# Shaping a helical minibinder against a DUF2188 domain-containing protein

The target is a DUF2188 domain-containing protein, possibly just one domain of it.

Target sequence: MPWTENDYPNSWKNVDETTRLKAIDIANAMLADGYKESDAIPIATAKAKEWAEDATNADKQQLKKKDITDHQADASNKGADYIEKDVHVRYVEEDDHWEVKTEGAQQAAETFPTKKEAESRANEIAANRDTTVISHKKNE

The binder is a 68-residue minibinder whose two helices are joined by a loop.

Starting sequence: DKKKKKKKKIKKALKKMKRLMKIYIDISKKMSSKGSGGMTKEEEIEVKDTLLKLMKRELKKILKLLKQ

A model of the two together, with the target as the first chain:
């Protein structure tokens, strides 16, 4: 059964609200991926605390909007929220710019006037996260 | 076919083990560079033990599949 803001383990009682929400999100993703609660709690706690040290206000607002209880148990073996996602480079025709955006994000992390600048930044992000860059053509 | 499905299951178990190992490494780096940052030593020990247990479980899955 997934954890909620109103039903979570006691070990998260004294954790900051934003960190607790992230821990619930990660733990529920792990439960959906077949992990036991007793295994998910320590891992989610560690990842949530790690996330919280670097989280921006935008990250925190995005987390508050997310339905942290709705992880698709039967969906597939897609990467869970506890792993880093690939970085996309795409052209934005409206602004004649190139955006750098993590897979599934609503907002681009950054935009640049050239593809080469966007790719350079995406490579930095991906290297720091041990993920890959997916660079798209203008008409993709 | 049966061999393709077995390969896919092994790759999946290896990917899970790799993810768990990355978490283990990241936690170790964070604790050494930031001291007691966001975690106590007891919490660090617990999560590392859990990660090692889960990695062992994935390895057992791989060995079982190779024996089939």
């Amino acid at each position: 059964m997934p954890w909620t803001e109103n039903d979570y383990p006691n070990s998260w009682k004294n954790v900051d609200e934003t960190t607790r929400l992230k821990a619930i999100d990660i733990a529920n993703a792990m439960l959906a991926d077949g992990y036991k609660e007793s295994d998910a709690i320590p891992i989610a706690t560690a990842k949530a605390k790690e996330w919280a040290e670097d989280a921006t206000n935008a990250d925190k607002q995005q987390l508050k909007k997310k339905d942290i209880t709705d992880h698709q148990a039967d969906a597939s073996n897609k990467g869970a929220d506890y792993i880093e996602k690939d970085v996309h480079v795409r052209y934005v025709e409206e602004d004649d710019h190139w955006e750098v955006k993590t897979e599934g994000a609503q907002q681009a992390a950054e935009t640049f006037p050239t593809k080469k600048e966007a790719e350079s930044r995406a490579n930095e992000i991906a290297a720091n996260r041990d993920t890959t860059v997916i660079s798209h053509k203008k008409n993709e | 076919d049966k061999k393709k499905k077995k390969k896919k299951k092994i790759k999946k178990a290896l990917k899970k083990m790799k993810r768990l190992m990355k978490i283990y490494i990241d936690i170790s780096k964070k604790m050494s560079s930031k001291g007691s940052g966001g975690m106590t030593k007891e919490e660090e020990i617990e999560v590392k033990d859990t990660l090692l247990k889960l990695m062992k479980r994935e390895l057992k899955k791989i060995l079982k599949l190779l024996k089939q």

The site centres on a helical stretch of the target, where nonpolar Pro42, Ile43 and Ala46 lie among charged Asp39, Lys47, Lys49, Glu50 and Glu53. The target's loops add Tyr35 and Ile83. All structures and binding effects here are computed, and none is measured. Each trial is compared with the working design, the best so far, which is initially the starting sequence.

## The two helices

Trial 1 is R19Y+V47A. The binder's Arg19, in the first helix, rests on target Ile83, and its Val47, in the second, packs against target Pro42, Ile43 and Ala46. Computed binding holds level, and the pair is not kept. The binder shifts, with Tyr19 grazing target Met30 and Tyr35 and Ala47 only brushing the valine's partners. The separate effects cannot be told apart.

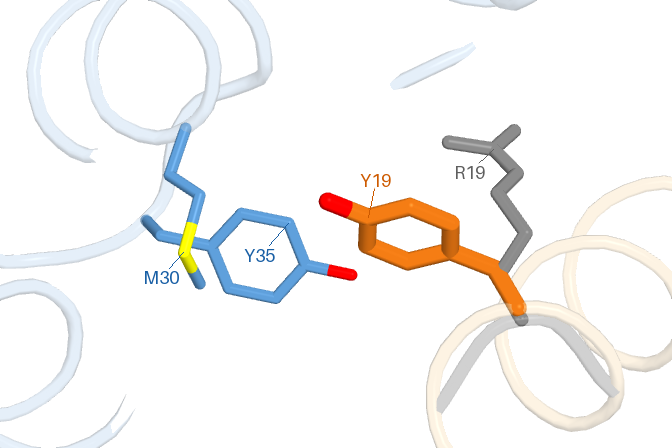
R19Y near target Met30 and Tyr35, with the old binder laid onto the new pose; close-ups show the old side chain in gray, the new in orange and target residues in blue. Here and below, any dashes link polar atoms that lie close in one sampled model; only those that persist from model to model count as bonds in the text.

Trial 2, L54E, replaces a second-helix leucine that lies against target Tyr35 and Asp39. Predicted affinity falls sharply. The binder docks differently, with Glu54 on target Ala46. A carboxylate probably suits the original spot poorly, since it gives up nonpolar packing and faces another negative charge.

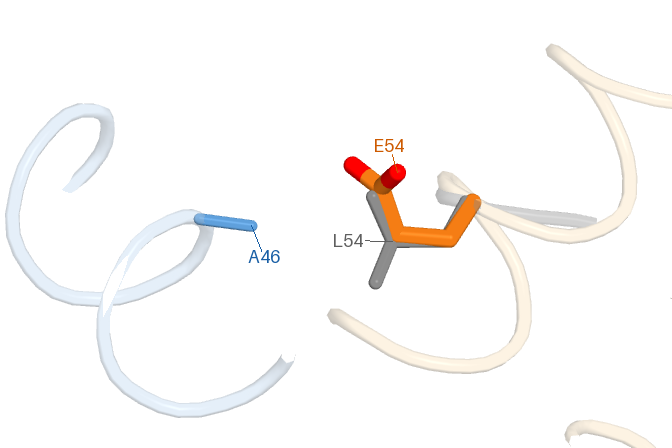
L54E and target Ala46, with the old binder laid onto the new pose.

In trial 3, K22E reverses the charge of a first-helix lysine that lightly touches target Arg129 and Asp130. Computed binding goes down. Glu22 finds no lasting partner. Repulsion from Asp130 may be responsible, although such faint contacts offer little evidence.

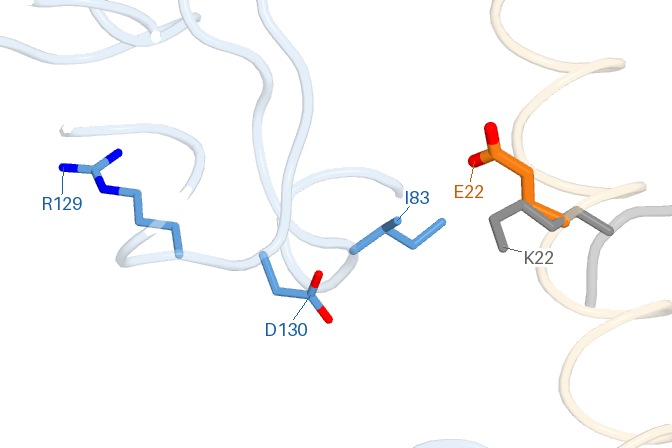
K22E with target Ile83, Arg129 and Asp130.

Trial 4 makes R57N in the second helix, where the arginine grazes target Asp39. Predicted affinity is essentially unchanged. Asn57 loses that contact, while the binder's Lys34 gains a salt bridge to target Asp54. The arginine appears to contribute little, but it stays.

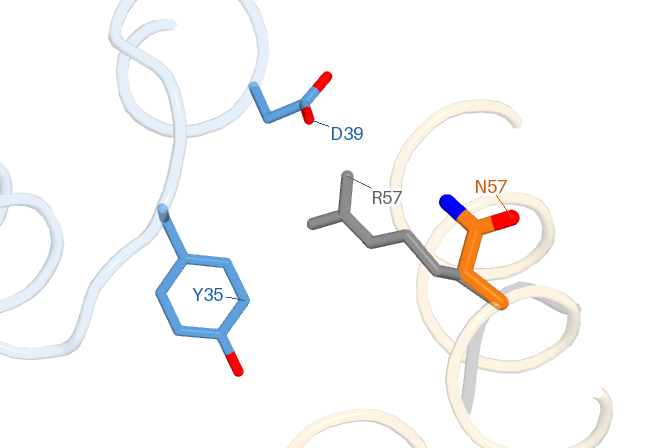
R57N with target Tyr35 and Asp39.

Trial 5, K48F+L63E, changes two second-helix residues that have no regular contact with the target. Computed binding stays about the same, and neither mutation is adopted. The new side chains also remain off the interface. Elsewhere, the binder's Lys22 gains a hydrogen bond to the backbone of target Arg129, and its Asp26 moves away from the like charge of target Glu50.

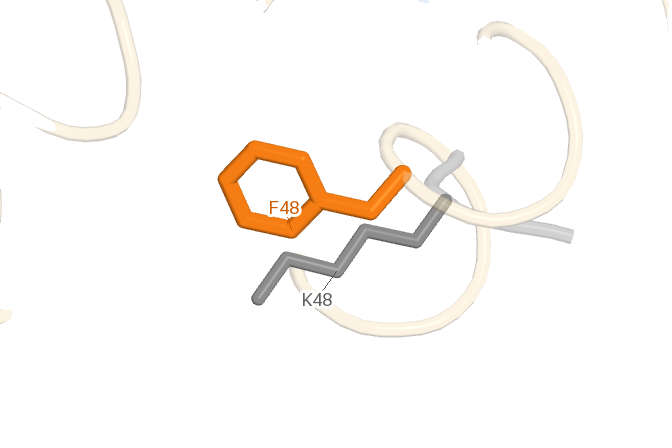
K48F, with no target residue close enough to draw.

Trial 6 combines L54A+R57L, replacing the leucine on target Tyr35 and Asp39 and the arginine that skims Asp39. Predicted affinity drops steeply. The binder takes a different pose in which neither new residue holds a contact. Together with trial 2, this suggests that Leu54 is a nonpolar anchor, though R57L may share the blame.

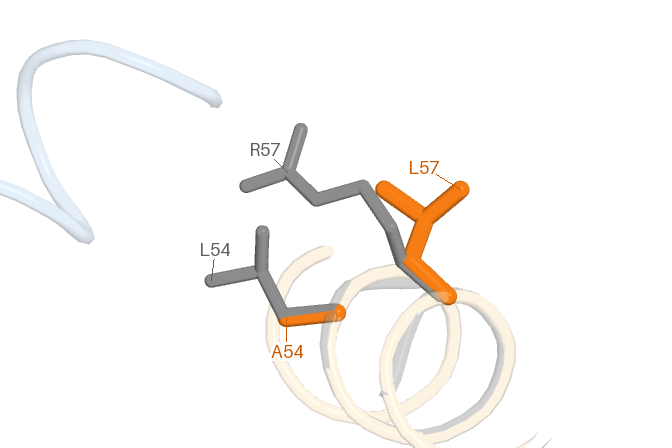
L54A+R57L, with the old binder laid onto the new pose and no target residue close enough to draw.

## The loop and the first helix

Trial 7 is G37L+K48F. The binder's Gly37, in the loop, only just reaches target Glu53, and its Lys48 is off the interface. Computed binding goes up, and this variant becomes the working design. Leu37 packs on target Glu50 and Glu53, while Phe48 finds no partner. The gain comes even though the binder's Lys30 and Glu43 lose their salt bridges to target Glu53 and Lys49, and its Val47 leaves target Ile43. Leucine plausibly covers the glutamates' nonpolar stems, which glycine cannot do, but neither mutation is tested alone.

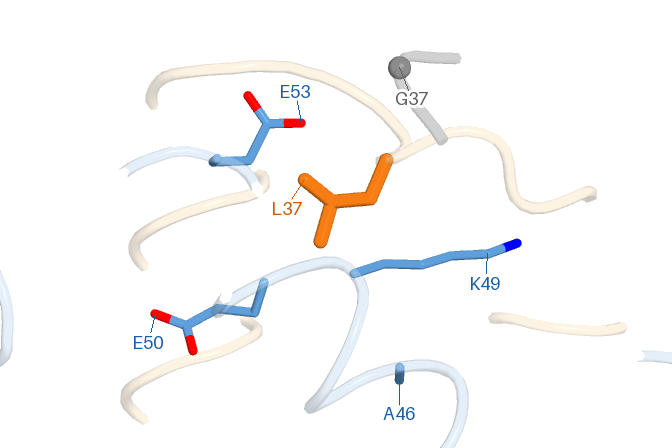
G37L with target Ala46, Lys49, Glu50 and Glu53.

Trial 8, K15Q, removes a first-helix charge that has no stable target partner. Predicted affinity hardly moves. Gln15 has no partner either, and the lysine stays.

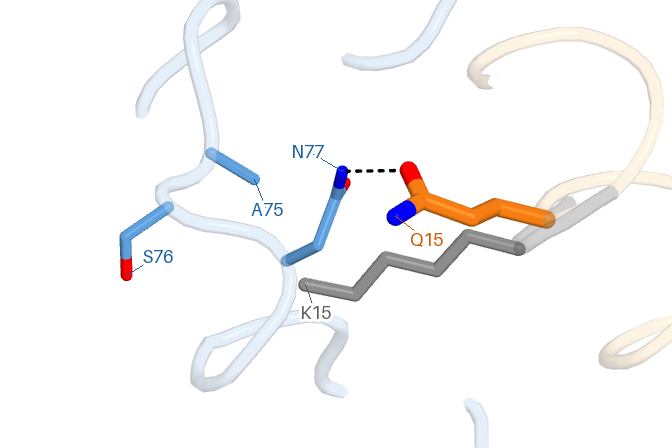
K15Q near target Ala75, Ser76 and Asn77.

In trial 9, I23Y enlarges a first-helix residue that packs on target Ile43 and Tyr82. Computed binding is much as before, so Ile23 is retained. The binder shifts to seat Tyr23 against target Ile26, Ile43 and Lys47. Other contacts appear, including a hydrogen bond from the binder's Glu58 to target Tyr35. The site seems to accommodate the ring without rewarding it.

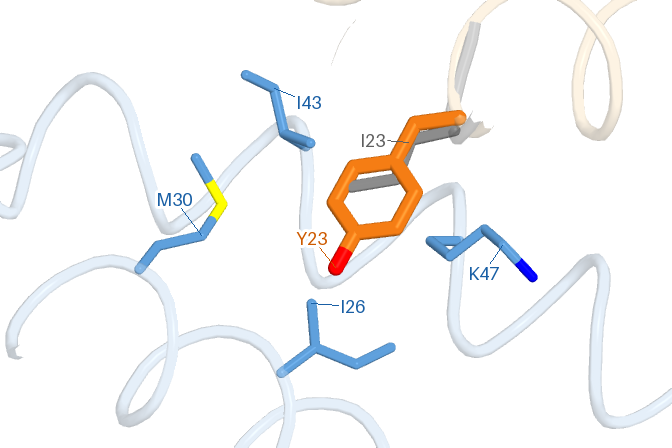
I23Y with target Ile26, Met30, Ile43 and Lys47, the old binder laid onto the new pose.

Trial 10, I27K, puts a charge where a first-helix isoleucine presses on target Ala46 and Lys47. Predicted affinity falls. The pose shifts, and Lys27 only brushes Ala46. The binder's Asp26 loses its salt bridge to target Lys47, and its Lys30 lifts off target Glu53, although its Arg57 now pairs with target Asp39. Lysine probably fits this nonpolar spot badly, especially beside the target's own lysine.

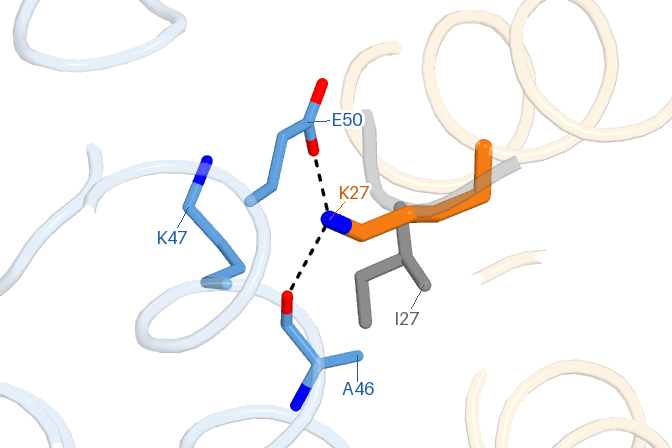
I27K with target Ala46, Lys47 and Glu50.

Trial 11 trims the binder's unpartnered Lys15 with K15A. Computed binding shows no real change, and the mutation is set aside. Ala15 also stays clear of the target, suggesting that side-chain length matters little here.

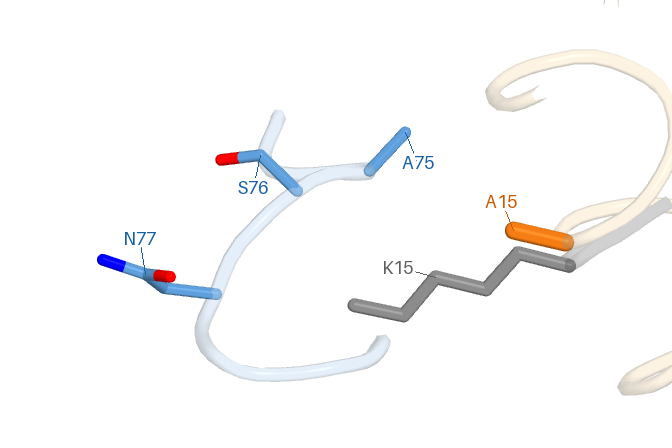
K15A near target Ala75, Ser76 and Asn77.

## The second helix

Trial 12 is E46D+R57L. The binder's Glu46 lies against target Pro42, and its Arg57 lightly touches target Asp39. Computed binding goes down drastically. No reliable pose emerges, so the new contacts are unknown. The shorter aspartate may lose the packing on Pro42, and it favors helices less than glutamate does. However, R57L also appears in trial 6, so neither mutation can be singled out.

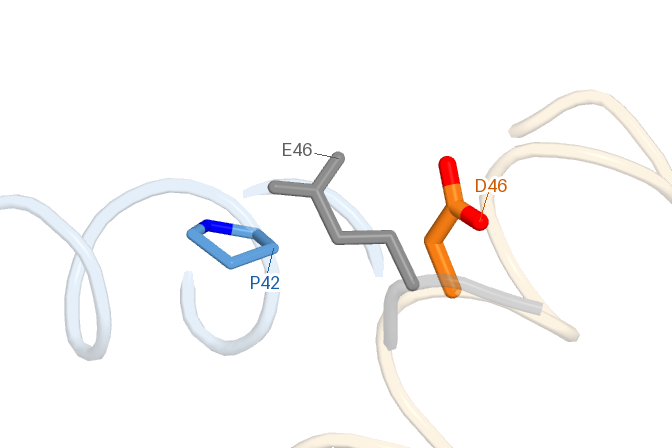
E46D and target Pro42, with the variant laid onto the earlier design's pose.

Trial 13, L51M, alters a binder residue packed on target Ile43. Predicted affinity remains level, and Leu51 stays. Methionine makes the same contact, as might be expected of a similarly sized nonpolar side chain.

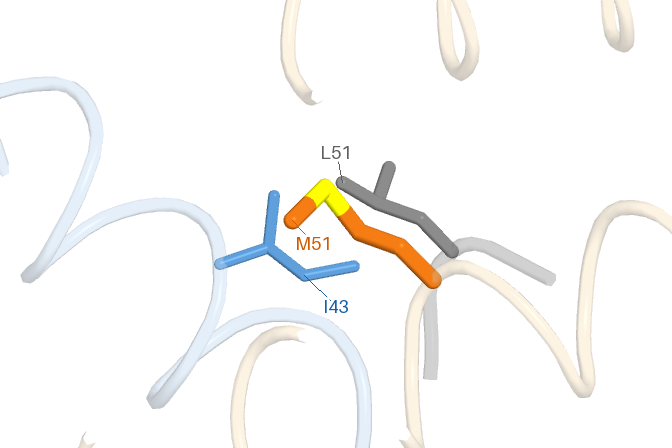
L51M and target Ile43.

Trial 14 makes V47A alone, shrinking a valine that now packs on target Pro42 and Ala46. Predicted affinity rises, and the mutation joins the working design. Ala47 lightly touches both residues and Ile43. Salt bridges form from the binder's Lys30, Lys34 and Glu43 to target Glu50, Asp54 and Lys49, respectively. A smaller, helix-favoring residue may let the surfaces settle together. The same mutation brings no net gain in trial 1, where R19Y is present and Leu37 and Phe48 are absent, so its benefit may depend on context.

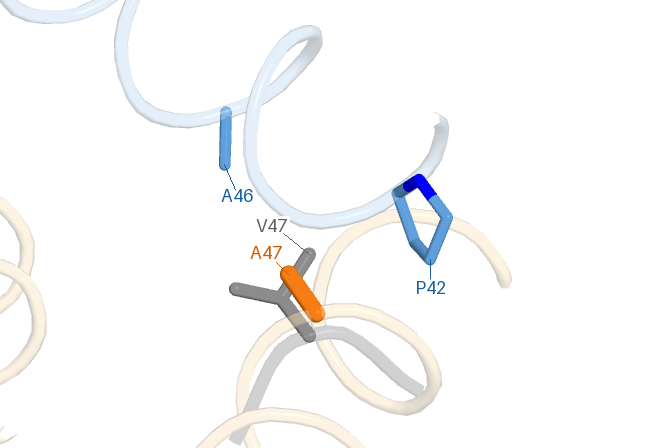
V47A with target Pro42 and Ala46.

## Around the target's polar and charged residues

Trial 15, L37R, replaces the loop leucine that covers target Glu50 and Glu53. Computed binding plunges. Arg37 makes no lasting contact despite its complementary charge, and the pose shifts. The binder's Ile27 loses its packing on target Lys47 and Glu50, and its Lys30 loses the salt bridge to Glu50. This position seems to need nonpolar packing more than an opposite charge.

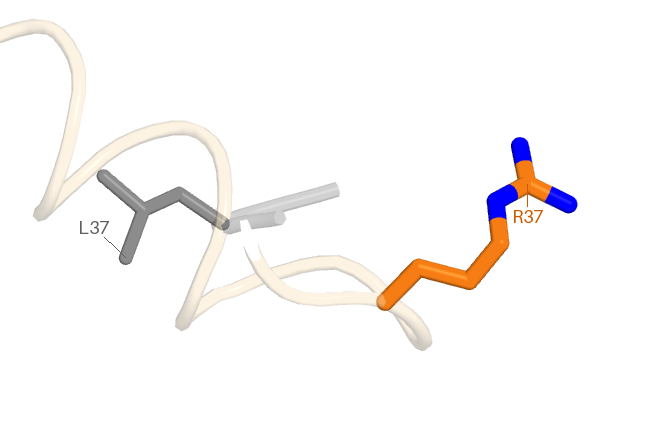
L37R, with the old binder laid onto the new pose and no target residue close enough to draw.

Trial 16 is K15R+K53R. The binder's Lys15 now grazes target Asn77, and its Lys53, in the second helix, forms a salt bridge with target Asp39. Predicted affinity is about the same, so both lysines remain. Arg15 has no regular partner, while Arg53 preserves the bridge, suggesting that either positive residue can serve there.

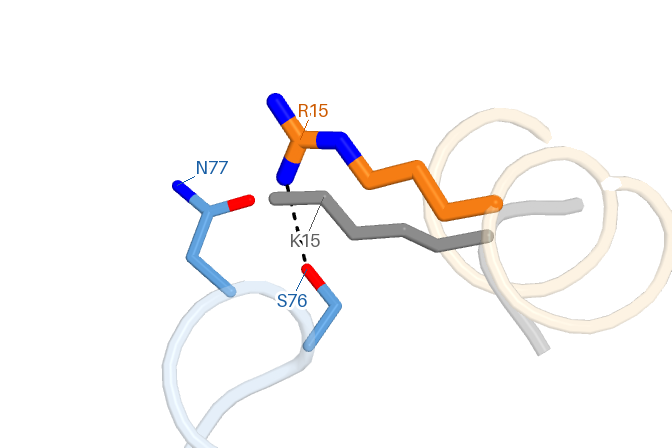
K15R near target Ser76 and Asn77.

Trial 17 applies I27K to the present working design, whose isoleucine packs on target Ala46, Lys47 and Glu50. Predicted affinity falls a long way. The variant has no dependable pose from which to read contacts. As in trial 10, the likely cause is the exchange of close nonpolar packing for a charge.

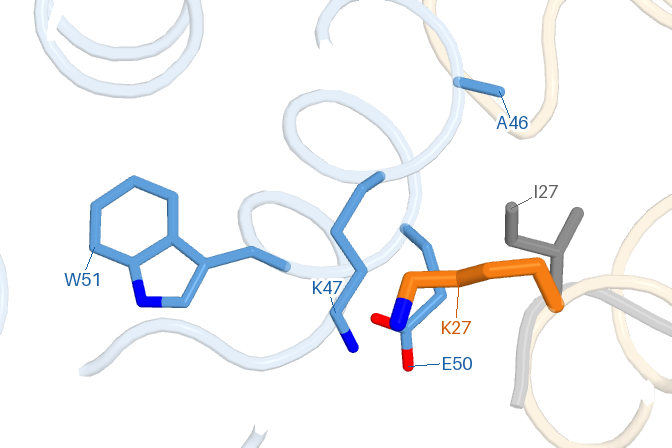
I27K with target Ala46, Lys47, Glu50 and Trp51, the variant laid onto the earlier design's pose.

## What the target wants from a binder

The best design is that of trial 14, carrying G37L+V47A+K48F. Its predicted binding exceeds that of the start, and its interface is modelled with confidence.

Final sequence: DKKKKKKKKIKKALKKMKRLMKIYIDISKKMSSKGSLGMTKEEEIEAFDTLLKLMKRELKKILKLLKQ

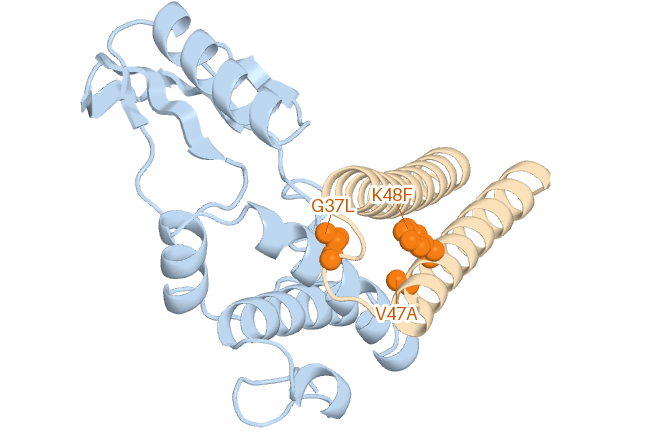
The whole final complex, with the target in pale blue, the binder in pale orange and side chains that differ from the start as orange spheres.

The predictions favor nonpolar binder residues at three main points: Ile27 on target Ala46, Lys47 and Glu50; Leu37 on target Glu50 and Glu53; and Leu54 on target Tyr35 and Asp39. Around target Ile43, binder position 23 accepts isoleucine or tyrosine, and position 51 leucine or methionine. With Leu37 and Phe48 in place, a small alanine is preferred at position 47.

Complementary charges border this packing in the model. The binder's Arg19, Lys29, Lys30 and Lys34 pair with target acids, its Asp26 and Glu43 pair with target lysines, and lysine or arginine at its position 53 meets target Asp39. Most of these pairs are not tested directly. Binder position 15 tolerates every replacement tried.

The predictions argue against lysine at binder position 27, arginine at 37, and glutamate at 22 or 54, and against both combinations containing R57L. Even beside this target's acidic residues, they favor keeping well-packed nonpolar side chains over exchanging them for charges.